# Reading a nanobody interface on a Vibrio helix-turn-helix protein

The binder, a nanobody, covers a surface of helices and loops on a Vibrio helix-turn-helix protein. Hydrophobic side chains share this surface with polar and charged ones.

Target sequence: MTKKELHIYLMKEIMNTFSLIPKKAKQKEIAKILGISQPRVSELSRPEEFHYKFSIDKLLSLMEILNLQTSMKVLKGNSRKEVRKQIEELRGE

Starting nanobody: EVQLVESGGGLVQAGGSLRLSCVASGITSFSVNMAWYRQPPGNERDWVATILLELKYYADSVKGRFTVSRDNAKNTLYLQMNSLEPEDTATYYCWDVLKKIWGQGTLVTVSS

On the target, the surface includes the stretch from T17 to A25, helical residues E29, K32 and I33, and a patch from I65 to L68. Nanobody numbering is sequential, following no antibody scheme.

All structures and binding outcomes here are computed, and none has been measured. Each mutant is made from and compared with the reference, the best design so far. Substitutions always refer to the binder.

## CDR2 and neighbouring CDR1

True or false: Y57E would boost affinity for the target.

Result: False; predicted affinity falls sharply. In CDR2, Y57 rests against target I21, A25 and E29 and hydrogen-bonds to E29. The mutant cannot be placed reliably, but losing the ring and bringing a negative charge near E29 are plausible causes.

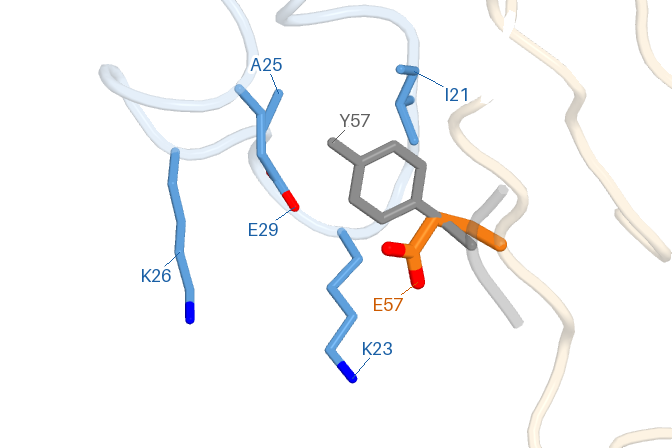
Y57E beside target I21, K23, A25, K26 and E29, with the old side chain gray, the new one orange and target residues blue. In every panel, a dashed line is a polar contact in that particular model; the discussion ignores those that don't recur across predictions.

Is V32L+L53T a gain or a loss for binding?

Result: Seemingly a loss, by prediction. V32 in CDR1 touches target L66, and L53 in CDR2 touches target I33. One hydrophobic side chain grows while the other becomes smaller and polar. The mutant's placement is uncertain, and neither change can be singled out.

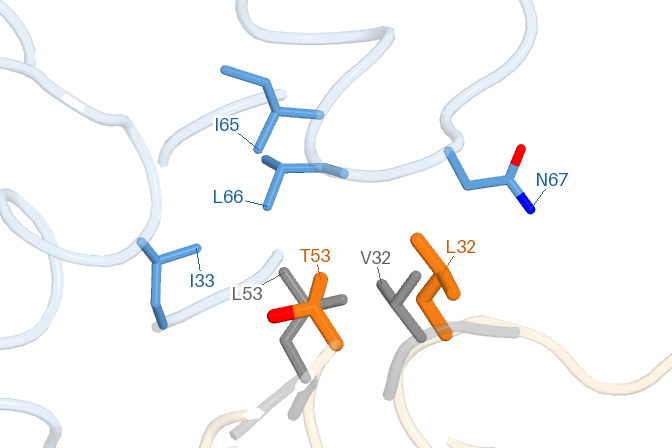
V32L+L53T with target I33, I65, L66 and N67.

What would you expect from Y58W?

Result: Expect roughly unchanged binding. This CDR2 position hydrogen-bonds to target K23 through its backbone, which tryptophan also does. Neighbouring Y57 stops nestling against target E29, at no evident cost.

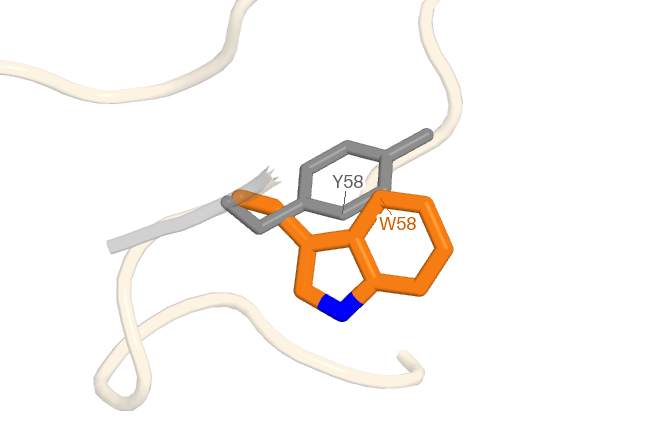
Y58W, with no target residue near enough to draw.

Is binding preserved in Y58T?

Result: Yes, predicted binding is essentially preserved. The backbone bond to target K23 survives again. Both a larger and a smaller residue are tolerated, suggesting that this side chain contributes little.

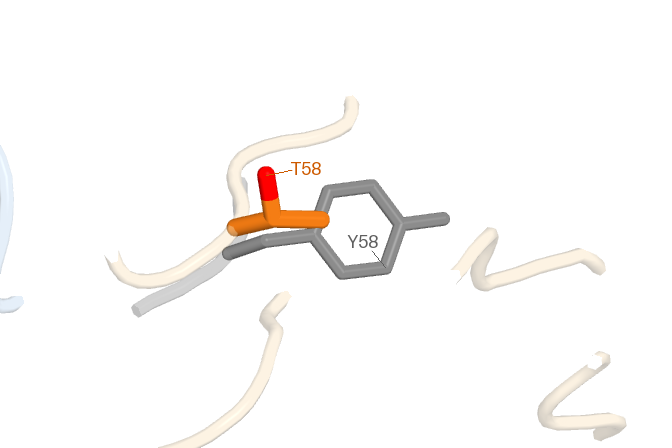
Y58T, with no target residue close enough to show.

## CDR3 and the loops beside it

How does V97P change binding?

Result: It boosts predicted binding and becomes the reference. Proline keeps valine's contact with target L20, and binder L98 now reaches L20 too. Its ring restricts the backbone and may hold CDR3 in a helpful shape.

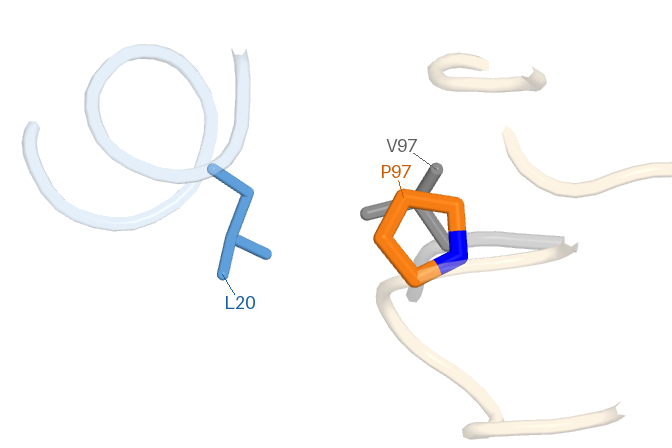
V97P beside target L20.

Does Y57I improve binding, or is it a liability?

Result: It is a predicted liability. Isoleucine keeps target I21 and A25 and adds K23, but gives up the contact and hydrogen bond with E29. Binder L53 gains target I65, while L98 loses target L20. Those losses apparently outweigh the gains here.

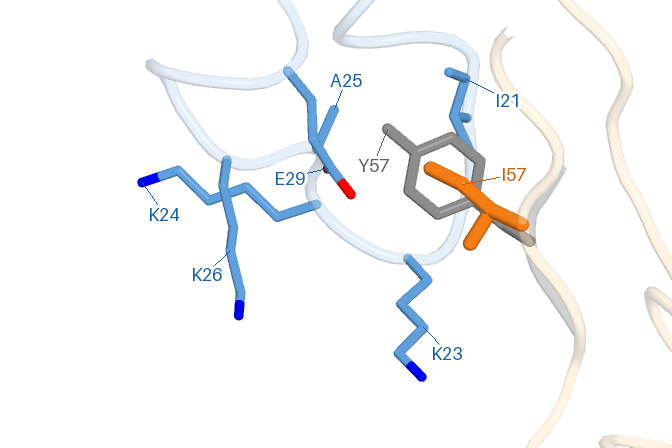
Y57I among target I21, K23, K24, A25, K26 and E29.

True or false: S29T+Y57I would raise affinity.

Result: False; computed affinity goes down. In CDR1, S29 only grazes target N67, and threonine makes no lasting contact. I57 again trades target E29 for K23, and L98 again leaves target L20. S29T does not rescue Y57I.

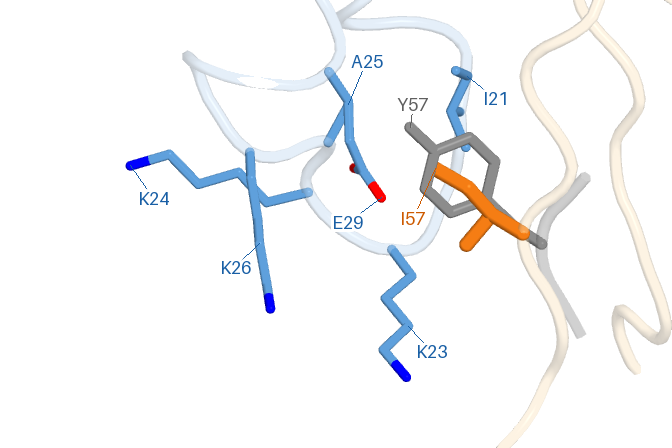
The Y57I substitution of S29T+Y57I, with target I21, K23 to K26 and E29.

Would you call V32Y+L53I a gain or a loss?

Result: A large predicted loss. A bulky ring replaces the valine against target L66, and a side chain branched nearer the backbone replaces the leucine against target I33. Either could spoil the fit, but no dependable bound structure emerges to show how.

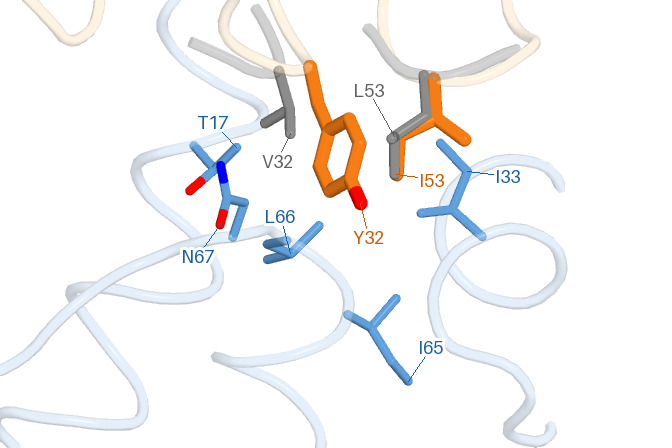
V32Y+L53I with target T17, I33, I65, L66 and N67.

What should happen to binding with E54D+Y57W?

Result: Expect weaker binding. Tryptophan retains tyrosine's partners, including the hydrogen bond to target E29, and adds K23. The shorter D54 loses glutamate's contact with target I33; binder L53 loses it too, while L52 picks it up. Either substitution could be responsible, but keeping the E29 bond is evidently not enough.

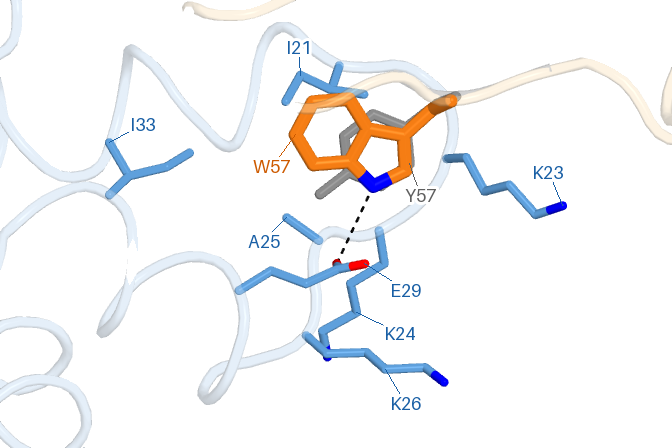
The Y57W substitution of E54D+Y57W, with target I21, K23 to K26, E29 and I33.

Does binding survive L53V+L98G?

Result: Predicted binding is greatly reduced. L53 meets target I33 and L98 meets target L20. Both substitutions remove hydrophobic bulk, and glycine may also loosen CDR3. The mutant has no trustworthy placement, so these remain inferences.

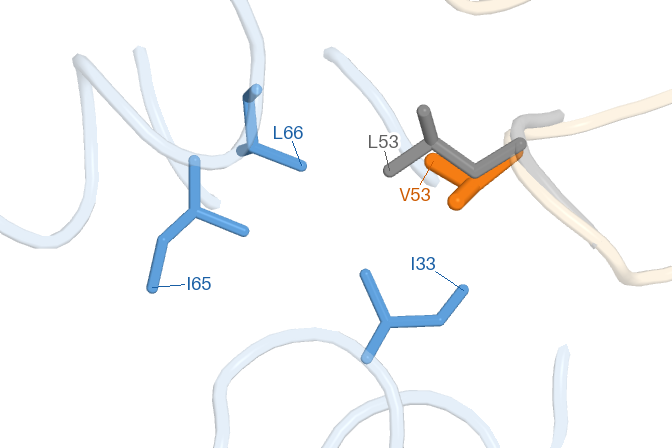
The L53V substitution of L53V+L98G, with target I33, I65 and L66.

What does N33Y do?

Result: It erodes predicted binding. In CDR1, N33 hydrogen-bonds to the backbone of target T17. Tyrosine instead lies against T17, L20 and I21 and bonds to the backbone of the latter two. Binder V32 gains target N67 and L98 gains L68, but P97 and L98 both lose L20, and L52 loses I21. The ring seems to make its contacts by displacing its neighbours.

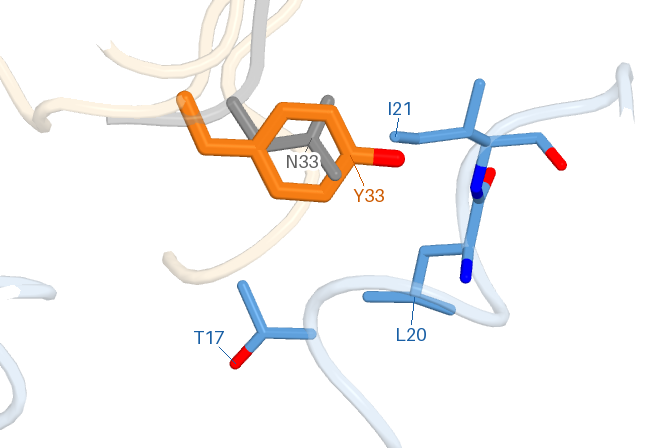
N33Y with target T17, L20 and I21.

## The hydrophobic side chains of CDR2

Is L53W+L55Y an improvement or a liability?

Result: A severe liability in the prediction. Both leucines touch target I33, and L55 also meets E29. Two aromatic rings may crowd this helix, though the mutant's position is too uncertain to tell.

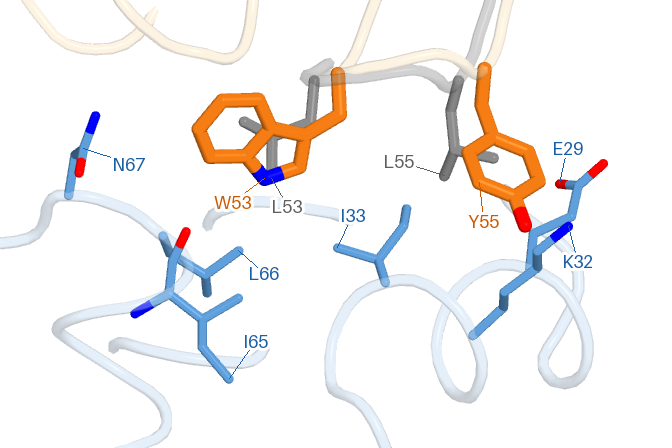
L53W+L55Y with target E29, K32, I33, I65, L66 and N67.

True or false: L55Y alone would increase affinity.

Result: False; modelled affinity drops. Tyrosine keeps target I33 but swaps E29 for K32, and binder E54 loses target I33. Leucine appears to fit better. The double mutant's steeper fall suggests that L53W adds harm of its own.

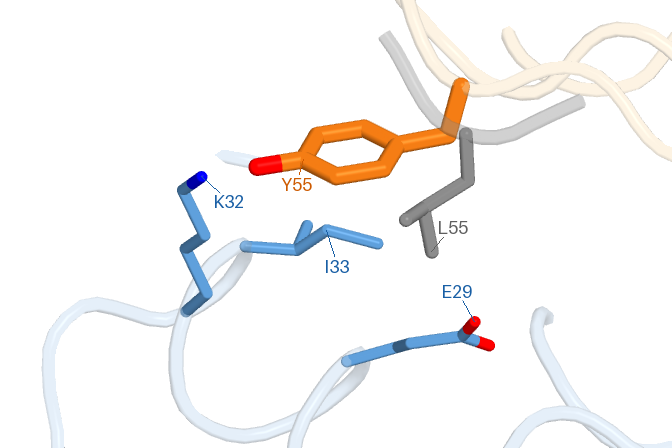
L55Y beside target E29, K32 and I33.

Is L52V a gain or a loss?

Result: Seemingly neither; the prediction is a wash. The shorter valine lets go of target T17 but keeps F18 and I21, which appears sufficient.

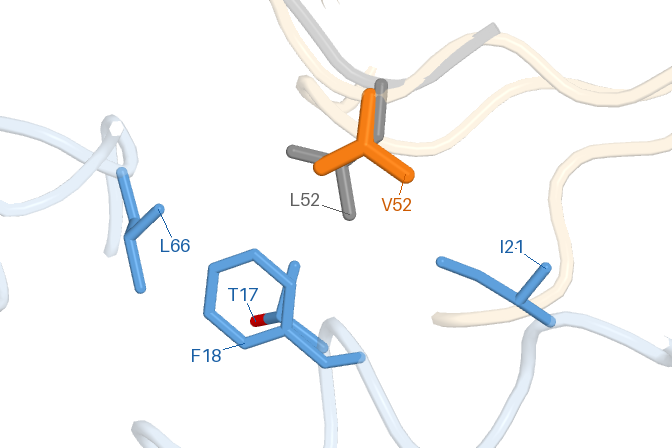
L52V with target T17, F18, I21 and L66.

## Around target T17 to I21

What would you expect from N33I+P97V?

Result: Expect stronger binding; this mutant becomes the reference. Binder I33 exchanges asparagine's backbone bond to target T17 for a hydrophobic contact with L20, which the restored V97 also touches. L98 largely withdraws from L20, and Y57 keeps its hydrogen bond to target E29 but no longer lies against it.

The mutant differs from the start only by N33I, so that substitution earns the predicted gain over the start. Isoleucine may suit this spot by covering L20 without tyrosine's bulk.

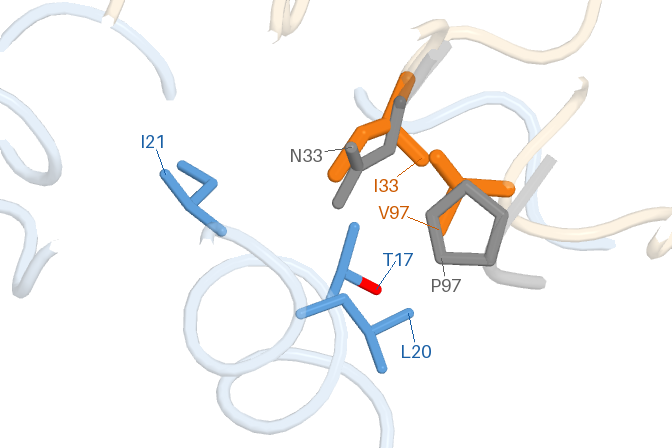
N33I+P97V with target T17, L20 and I21.

Is binding preserved in Y57I+L98R?

Result: Preserved and improved, as computed, making this the reference. L98 only brushes target L20 and L68. Arginine, long and rich in hydrogen-bond donors, bonds to target T17 and the backbone of L66 and N67 while lying against L68. I57 keeps target I21 and A25, adds K23 and forfeits the E29 bond.

Elsewhere, binder L52 loses target I21, Y58 loses its backbone bond to K23, and binder K63 comes near the like-charged K23. Since Y57I hurt earlier, R98 is the likelier source of the gain, but it is never tested alone.

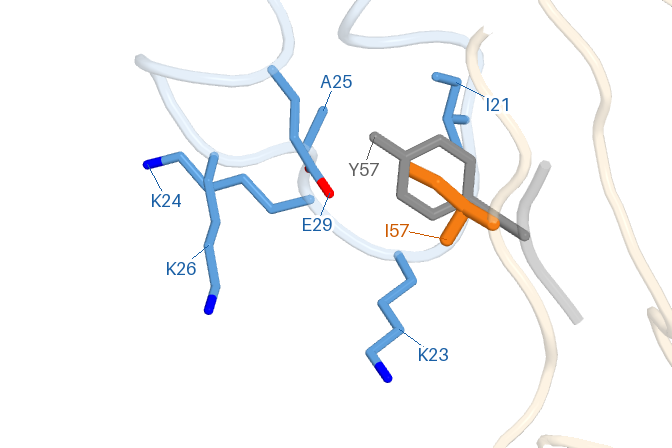
The Y57I substitution of Y57I+L98R, with target I21, K23 to K26 and E29.

## What this target wants

The best design carries N33I+Y57I+L98R. It has a confidently modelled interface and is predicted to bind far better than the start.

Final nanobody: EVQLVESGGGLVQAGGSLRLSCVASGITSFSVIMAWYRQPPGNERDWVATILLELKIYADSVKGRFTVSRDNAKNTLYLQMNSLEPEDTATYYCWDVRKKIWGQGTLVTVSS

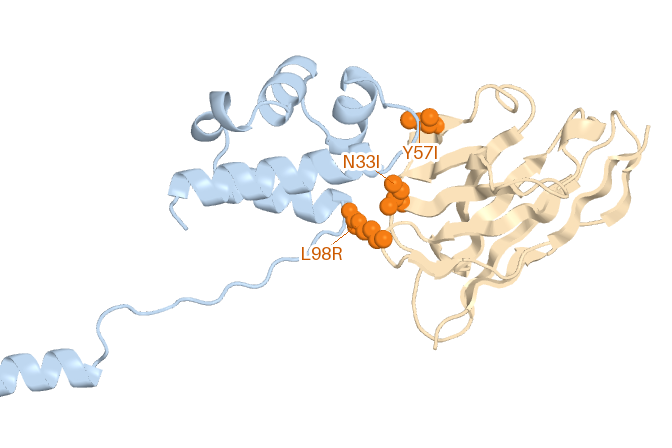
The final complex, with the target pale blue, the binder pale orange and side chains that differ from the start as orange spheres.

The predictions favor moderately sized hydrophobic side chains across the interface: V32 against target L66, leucine or valine at 52 against F18, L53 and L55 against target I33, and valine or proline at 97 against L20. Isoleucine is favored at binder position 33, although it has no steady target contact in the final model. Framework W47 and CDR2 T50 cover the target's I21 to K23 loop, and D60 forms a salt bridge with K23; none of these three is varied.

Near target T17 and L66 to L68, the predictions favor a long hydrogen-bond donor such as R98, tested only alongside I57. Position 57 appears to need a large nonpolar surface against target I21 and A25, with tyrosine beating isoleucine in the direct comparison. Position 58 is permissive.

They disfavor glutamate at 57 and tyrosine at 33 or 55. Every mutant that replaces L53 also fares worse, though each carries a second substitution. Throughout, judge a new contact together with what the neighbouring residues give up.